The starting design was a helical minibinder of 94 residues, set against a SnoaL-like domain protein from Crateriforma conspicua. Nothing was tested at the bench; every structure and every effect on binding described here is a computed prediction.

Target sequence: MSTGLKVVEKVYASFSAQNDDAARELLADDVQWIQCKGFPGGGHHRGRDEVIEKVMHALHGEWNSFSATMDEVIDADHHVIVLGTYRGVHSLTGKPMEAVFAHVFDIEDGKVARFRQYADTFPMHAAMELFD

Starting binder sequence: SEEEAREIIEELFEELFEVFARLLYVAKRPGAPEELKERYLNELRSVYERLKREIKEGPISEESRERYMRYLEELYEKMMRILERAAEEQRAAQ

Modelled complex:
Amino acid sequence: MSTGLKVVEKVYASFSAQNDDAARELLADDVQWIQCKGFPGGGHHRGRDEVIEKVMHALHGEWNSFSATMDEVIDADHHVIVLGTYRGVHSLTGKPMEAVFAHVFDIEDGKVARFRQYADTFPMHAAMELFD
Amino acid sequence: SEEEAREIIEELFEELFEVFARLLYVAKRPGAPEELKERYLNELRSVYERLKREIKEGPISEESRERYMRYLEELYEKMMRILERAAEEQRAAQ
């Protein structure tokens, strides 16, 4: 297992455990965390504190039982690609979602320097619908 | 313009939900710092008041204003009920 893959596995573990300090230590000070625009709360987050608050806290608050499962990994050491599945239950609607993703991690000096996310956002938005 | 006003209002709805999600996360987590809970709650209230102001004062049709306001009040009421339930569950778990 490469150093890059070890870092990525710890990222998923720390986010799953909702361990702010562990997650923060895995992120570069100036980390670039890029979520596709269709993703709820998506955009470009800069810096460790923004990622912890606007990504980790927001995802686990919006989705009860939120998970990001690693289904397949392409390990190129400094670049790690994860194909996976998001699951959760929307906190306002109670509707479940299951959405596939691809995450691209750029690893530098044992930390995540850049994260890019590509996701099927339709199941997420469908679960967010508040009926009129 | 009316289009610009609608975009601002819709962006504020997104922000309202995003702050709610962060606050709910903290409300459910044992041992979360009280100052973080307080900061997120203040942010939620601030976005709510700004959103209400933009809906009331924006250059939008009266029909749109009524729809946005009704939606905001229903949404915010539901948010506050969920937050109160989370707080009750935390107290009961202690």

The binder's first helix lay against a helical stretch of the target running from Glu53 to Glu62, meeting it through Ala21, Arg22 and Tyr25. Just beyond them, binder Lys28 and Arg29 reached target loops at Asn64 and Gln18, respectively. The second helix contributed Arg39 and Tyr40 near target Glu53. Binder Phe17 and Phe20, together with Lys78, Met79 and Ile82 from the third helix, gathered around Leu92 in a target loop, while binder Tyr71 rested on Leu130 in the target's C-terminal tail. Each mutant was made from the best design so far, called the reference, and compared with it.

The first mutant combined Y40Q and M79Y, and was predicted to bind far worse. Binder Tyr40 had leaned on target Glu53 and hydrogen-bonded to His57, and Met79 had touched target Leu92. The mutant could not be placed reliably on the target. A shorter glutamine may have fallen short of its partners, or a bulky tyrosine may have crowded Leu92, but the two effects could not be separated.

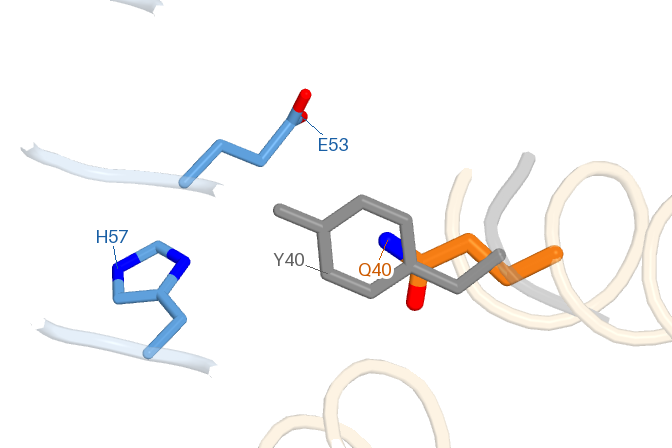
Y40Q beside target Glu53 and His57, with the old side chain in gray, the new one in orange and target residues in blue. These views use one predicted model apiece and draw its polar contacts as dashes; the text counts only contacts that most of the models share.

L75A, in the third helix, was predicted to be neutral. The leucine had only grazed target Leu92 and Leu130, and alanine did the same. Its extra hydrophobic bulk apparently added little to the interface, and the starting design remained the reference.

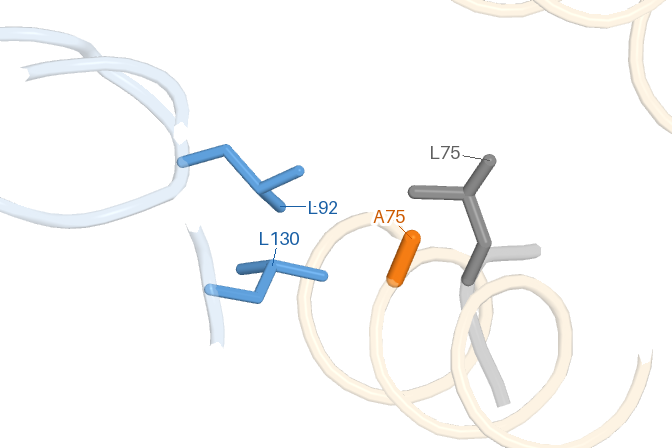
L75A near target Leu92 and Leu130.

I82V came out ahead in the prediction and was carried forward. Valine is branched like isoleucine but one carbon smaller, and it kept the contact with target Leu92. Elsewhere, binder Ala21 lost touch with target Gly61, and binder Arg22 with His57. The smaller side chain may have let the helices settle differently, though the contacts offered no clear explanation for the gain.

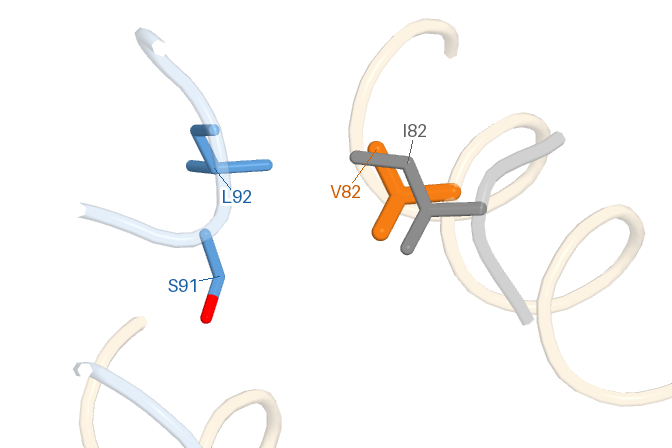
I82V next to target Ser91 and Leu92.

Pairing F20M with Y25D in the first helix was predicted to be strongly deleterious. Binder Phe20 had sat against target Leu92, and Tyr25 against Gln18, His57 and His60. With both rings gone, no trustworthy bound arrangement emerged. Aspartate offers little packing surface and is costly to bury, and methionine is more flexible than phenylalanine, so either substitution could have contributed.

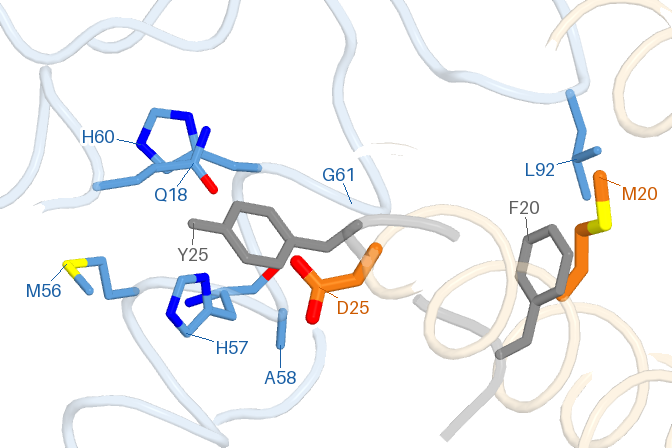
F20M and Y25D, with target residues including Gln18, His57, His60 and Leu92.

The Y71L mutant was inferior by the score. In the current reference, this third-helix tyrosine lay against Phe131 in the target's tail, which leucine scarcely reached. Hydrophobic character alone seemed insufficient here, perhaps because a long, flat aromatic side chain meets a phenylalanine more fully.

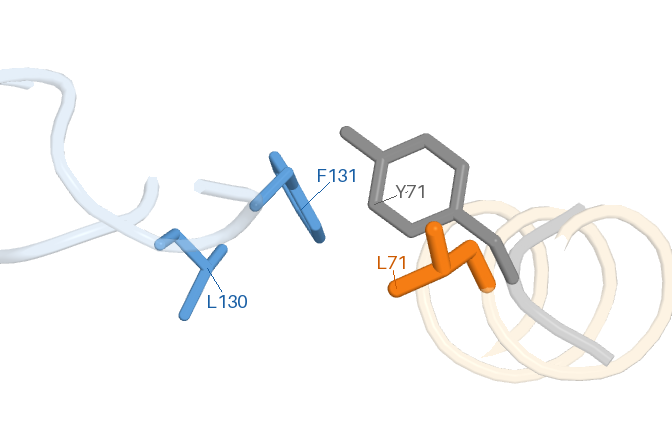
Y71L beside target Leu130 and Phe131.

One helical turn along, E74R left predicted binding about the same. Glutamate had only brushed target Phe131, whereas the longer arginine settled against it. Arginine often associates with aromatic rings, but this added contact brought no evident benefit, and the substitution was not kept.

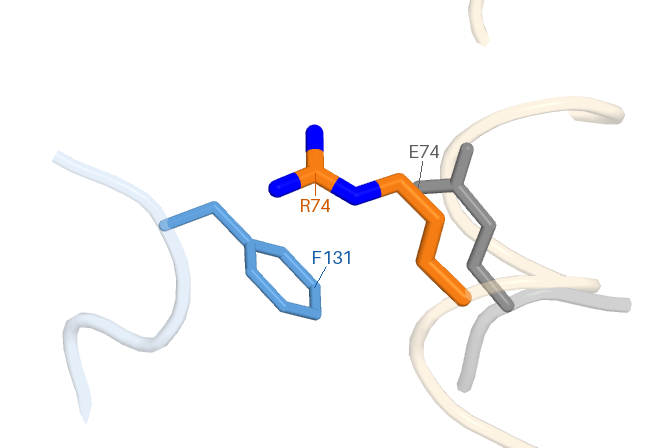
E74R and target Phe131.

The charge reversal R22E, in the first helix, was expected to hurt badly. Binder Arg22 had stretched across target Glu53, Lys54 and Ala58, and with glutamate in its place the binder's position became uncertain. A plausible reading is that the shorter side chain gave up reach while also bringing a negative charge close to Glu53.

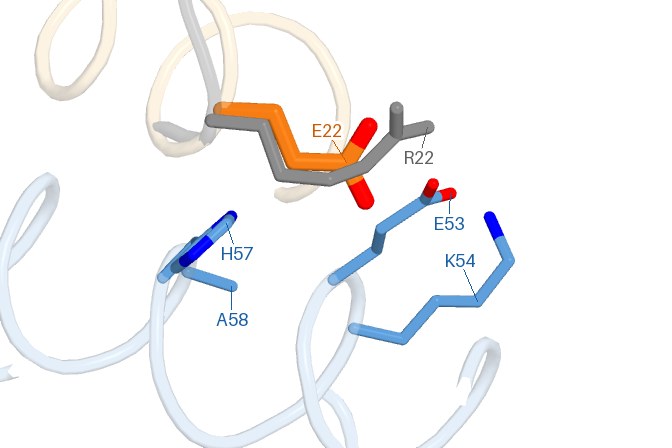
R22E facing target Glu53, Lys54, His57 and Ala58.

A21G was predicted to bind far better, and it joined I82V in the reference. The alanine had pressed against target Ala58 and Glu62, while glycine only skimmed those residues, His57 and Gly61. Meanwhile, binder Glu18 gained contacts with target Gly41 and Lys54. Glycine usually destabilizes a helix, so something presumably outweighed that cost. Removing the methyl group may have let the binder's first helix sit more snugly on the target, to the benefit of neighboring side chains.

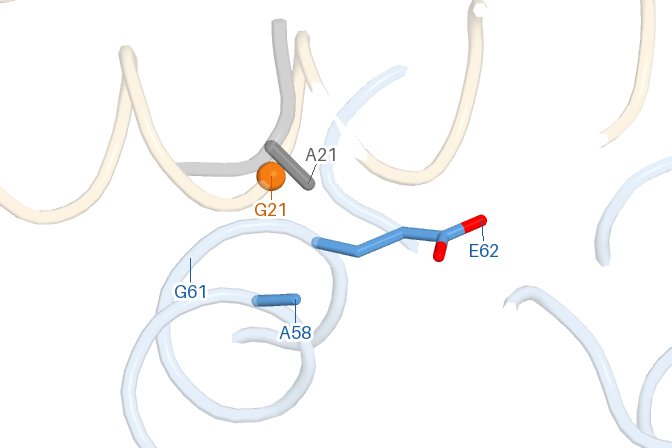
A21G opposite target Ala58, Gly61 and Glu62.

E18N scored level with the new reference and was set aside. Where binder Glu18 had rested on target Gly41 and Lys54, asparagine made a hydrogen bond to the Lys54 backbone. Binder Phe17 also lost a contact with target His90. The exchange appeared roughly even, suggesting that a negative charge was not required at position 18.

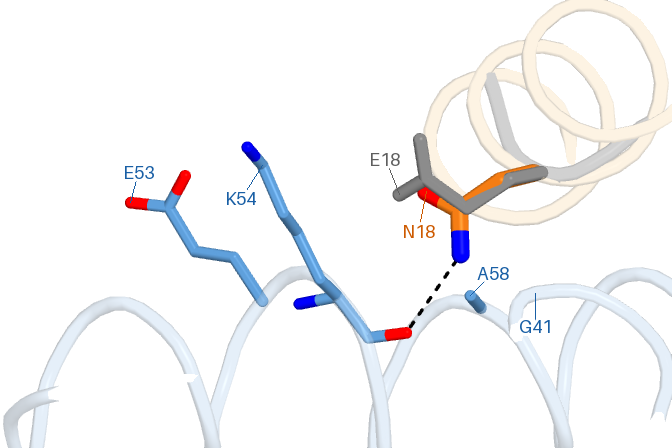
E18N among target Gly41, Glu53, Lys54 and Ala58.

In the second helix, R39M was predicted to be neutral. Binder Arg39 had formed a salt bridge with target Glu53, and methionine found no lasting partner. The hydrogen bond that neighboring Tyr40 was by then making to Glu53 disappeared too. Polar interactions at a protein surface compete with water, which may explain why these could go at so little cost.

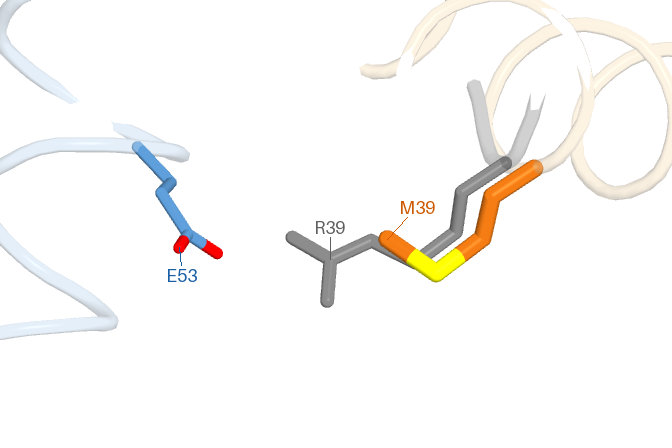
R39M near target Glu53.

Y40E likewise made no clear difference to predicted binding, and the reference stood. The tyrosine's hydrogen bond to target Glu53 was lost, and glutamate made no persistent contact in return. Together with R39M, this suggested that the second helix was peripheral to the interface, at least once Gly21 was in place.

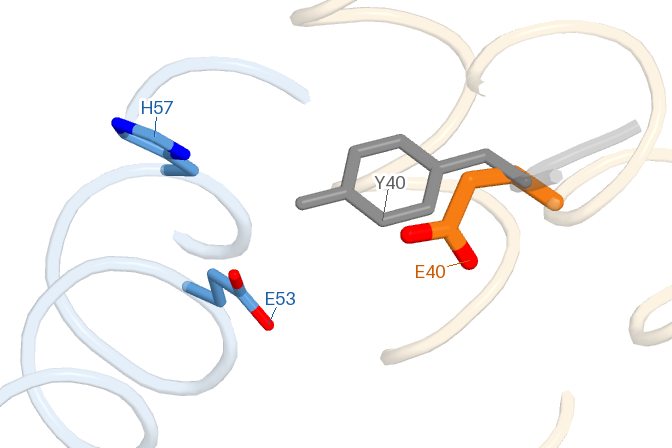
Y40E with target Glu53 and His57.

The double mutant carrying G21N and Y25E came out far behind in the prediction. Binder Gly21 had lain close to the target helix, and Tyr25 had covered target Gln18, His57 and His60. The mutant had no dependable placement from which to read new contacts. Asparagine added bulk where removing a methyl group had been favored, and glutamate replaced a ring with a charge, so either or both could have been responsible.

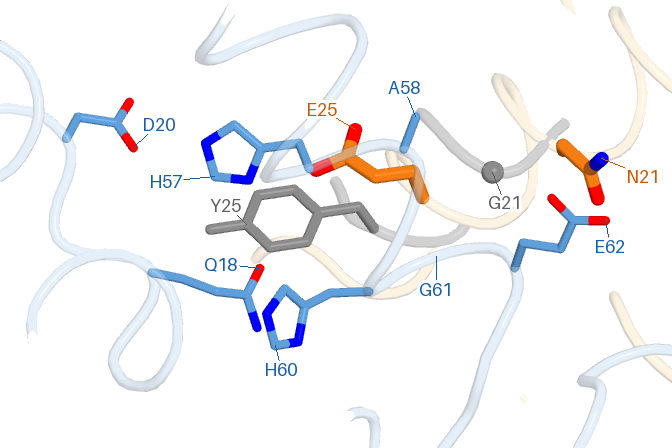
G21N and Y25E, with target residues including Gln18, His57, Ala58, His60, Gly61 and Glu62.

K28Q together with K78I was predicted to bind much worse. Binder Lys28, in the first helix, had hydrogen-bonded to target Asn64, and Lys78, in the third, had lain against Leu92. No convincing complex was obtained for the mutant. Lysine provides a long, flexible carbon chain as well as a positive charge, and both replacements reduced reach and removed that charge. Which position mattered more stayed unresolved.

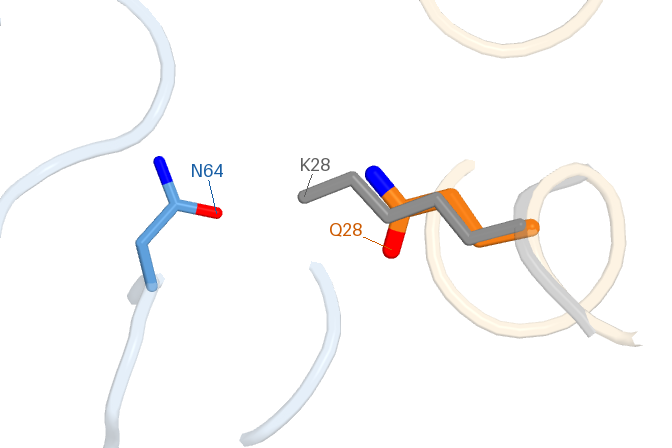
K28Q near target Asn64, with the mutant overlaid on the earlier design's pose.

Y25T, made alone, was predicted to be deleterious. Threonine still touched target His57 and formed hydrogen bonds to the backbone of His57 and Gly61, but it lacked the tyrosine's contacts with Gln18 and His60. Nearby, binder Arg22 regained target His57, Arg29 bonded to the Gln18 backbone, and Tyr40 traded its hydrogen bond to Glu53 for simple packing. These gains apparently could not replace a broad aromatic surface, a reading consistent with both double mutants that had removed Tyr25.

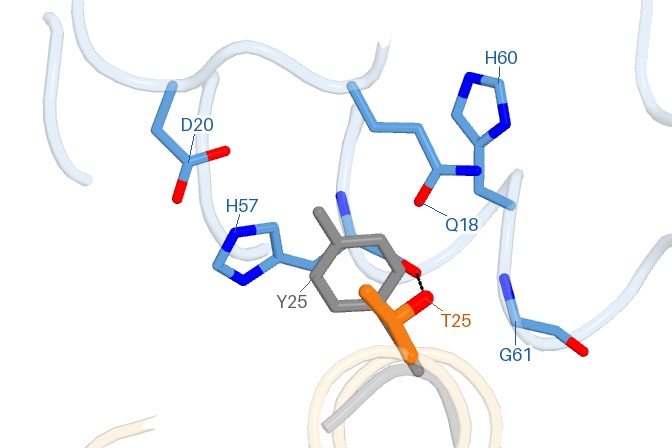
Y25T among target Gln18, Asp20, His57, His60 and Gly61.

F17H combined with L24N was predicted to be beneficial, and both first-helix substitutions entered the reference. Binder Phe17 had contacted target Glu62, His90, Leu92 and Met128. Histidine kept Glu62 and Met128 and added a hydrogen bond to Glu62. Binder Leu24 had hardly met target Gly61 and Ser91, whereas asparagine sat against Gly61 and hydrogen-bonded to its backbone.

Further away, binder Tyr71 gained a bond to the backbone of target Glu129, and Arg22 came close to the like-charged target Lys54. Both new side chains seemed to give polar target groups a suitable partner, though neither could be credited alone.

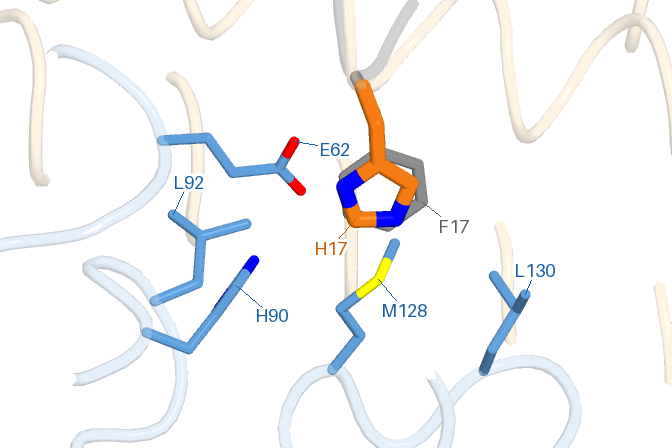
F17H with target Glu62, His90, Leu92, Met128 and Leu130.

E18N, made on this updated reference, was again neutral in the prediction and was not retained. Asparagine bonded to the backbone of target Lys54, this time keeping the contact with Gly41. The close approach between the positive charges of binder Arg22 and target Lys54 also went away, without any clear reward.

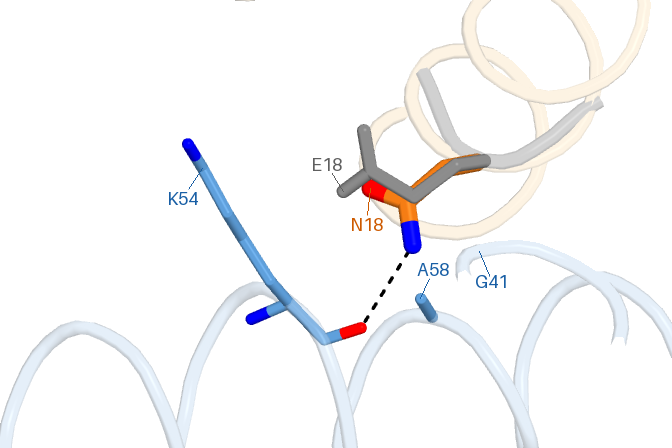
E18N beside target Gly41, Lys54 and Ala58.

E10A was expected neither to help nor to hurt. Binder Glu10, early in the first helix, had touched target Phe131. Alanine made no stable contact, and binder Phe13 lost its hold on Phe131 as well. This side of the contact with the target's tail seemed to contribute little, and the reference was unchanged.

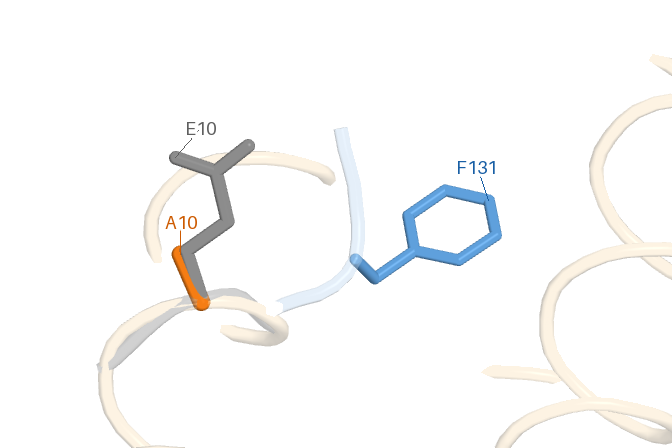
E10A near target Phe131.

F13R was comparable to the reference by the score and was not adopted. Arginine gave up the phenylalanine's contact with target Phe131. Binder Glu10 also lost Phe131, and Tyr71 lost its bonds to the backbone of target Glu129 and Phe131. In exchange, binder Glu74 met Leu130 and Phe131, and Leu75 met Leu130. The tail may be flexible enough to find similarly favorable resting places on the binder.

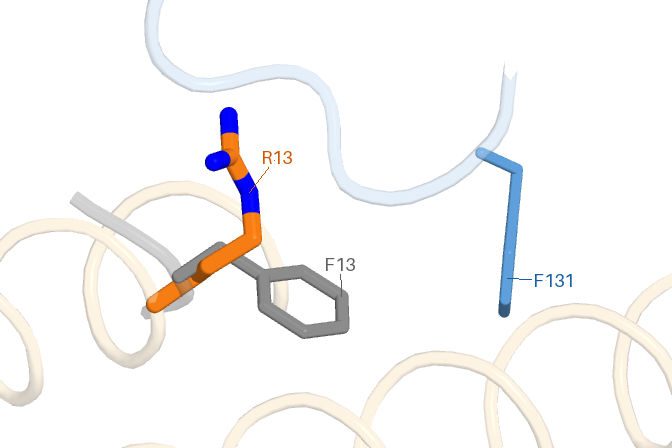
F13R alongside target Phe131.

R22L was predicted to bind worse. Leucine preserved the arginine's contacts with target Glu53, Lys54 and Ala58, added His57, and removed the positive charge near Lys54, although binder Glu18 lost its contact with that lysine. Those contacts did not readily explain the decline. Taken with R22E, it hinted that arginine's length or charge suited the neighborhood of target Glu53, even with a lysine next door.

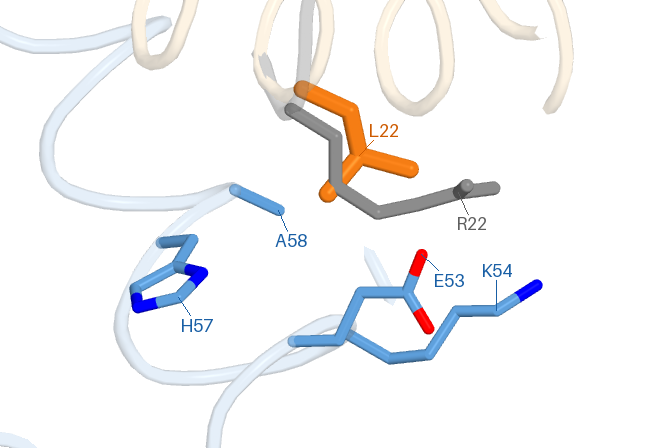
R22L facing target Glu53, Lys54, His57 and Ala58.

The best design overall carried F17H, A21G, L24N and I82V. It was predicted to bind far better than the starting design, and its interface was modelled with confidence.

Final binder sequence: SEEEAREIIEELFEELHEVFGRLNYVAKRPGAPEELKERYLNELRSVYERLKREIKEGPISEESRERYMRYLEELYEKMMRVLERAAEEQRAAQ

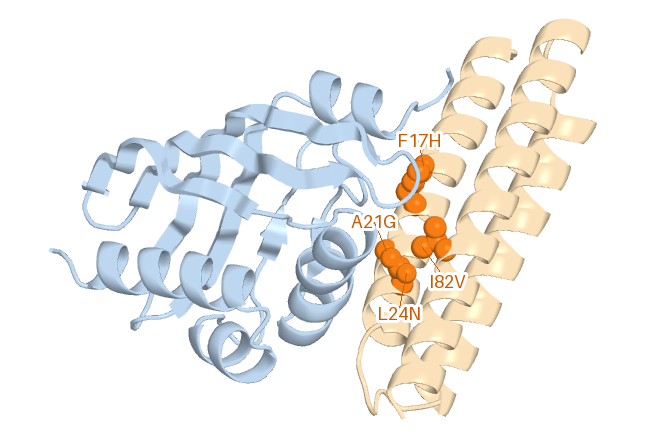
The final complex, with the target in pale blue, the binder in pale orange and the side chains that differ from the start as orange spheres.

Against this target, the predictions favored a first helix fitted closely to the stretch from Glu53 to Glu62. The clearest preferences on the binder were for tiny glycine at position 21, long and positive arginine at 22, and tyrosine at 25 to span target Gln18, His57 and His60. Histidine at 17 and asparagine at 24 were favored as a pair, offering hydrogen bonds to target Glu62 and the Gly61 backbone.

Around target Leu92, the favored binder supplied nonpolar surface from Phe20, Met79, Val82 and the long side chain of Lys78, with valine preferred to isoleucine at 82. It also kept aromatic Tyr71 against the target's tail and Lys28 bonded to target Asn64. The case for positions 20, 28, 78 and 79 was less direct, since they were only changed in double mutants. Binder positions 10, 13, 18, 39, 40, 74 and 75 tolerated the single substitutions tried.

The predictions argued against an acidic or purely aliphatic residue at 22, against giving up the ring at 25 or 71, and against added bulk at 21. An extra contact or hydrogen bond was not enough in itself to improve predicted binding; what seemed to count was a side chain whose size and polarity matched the center of the site.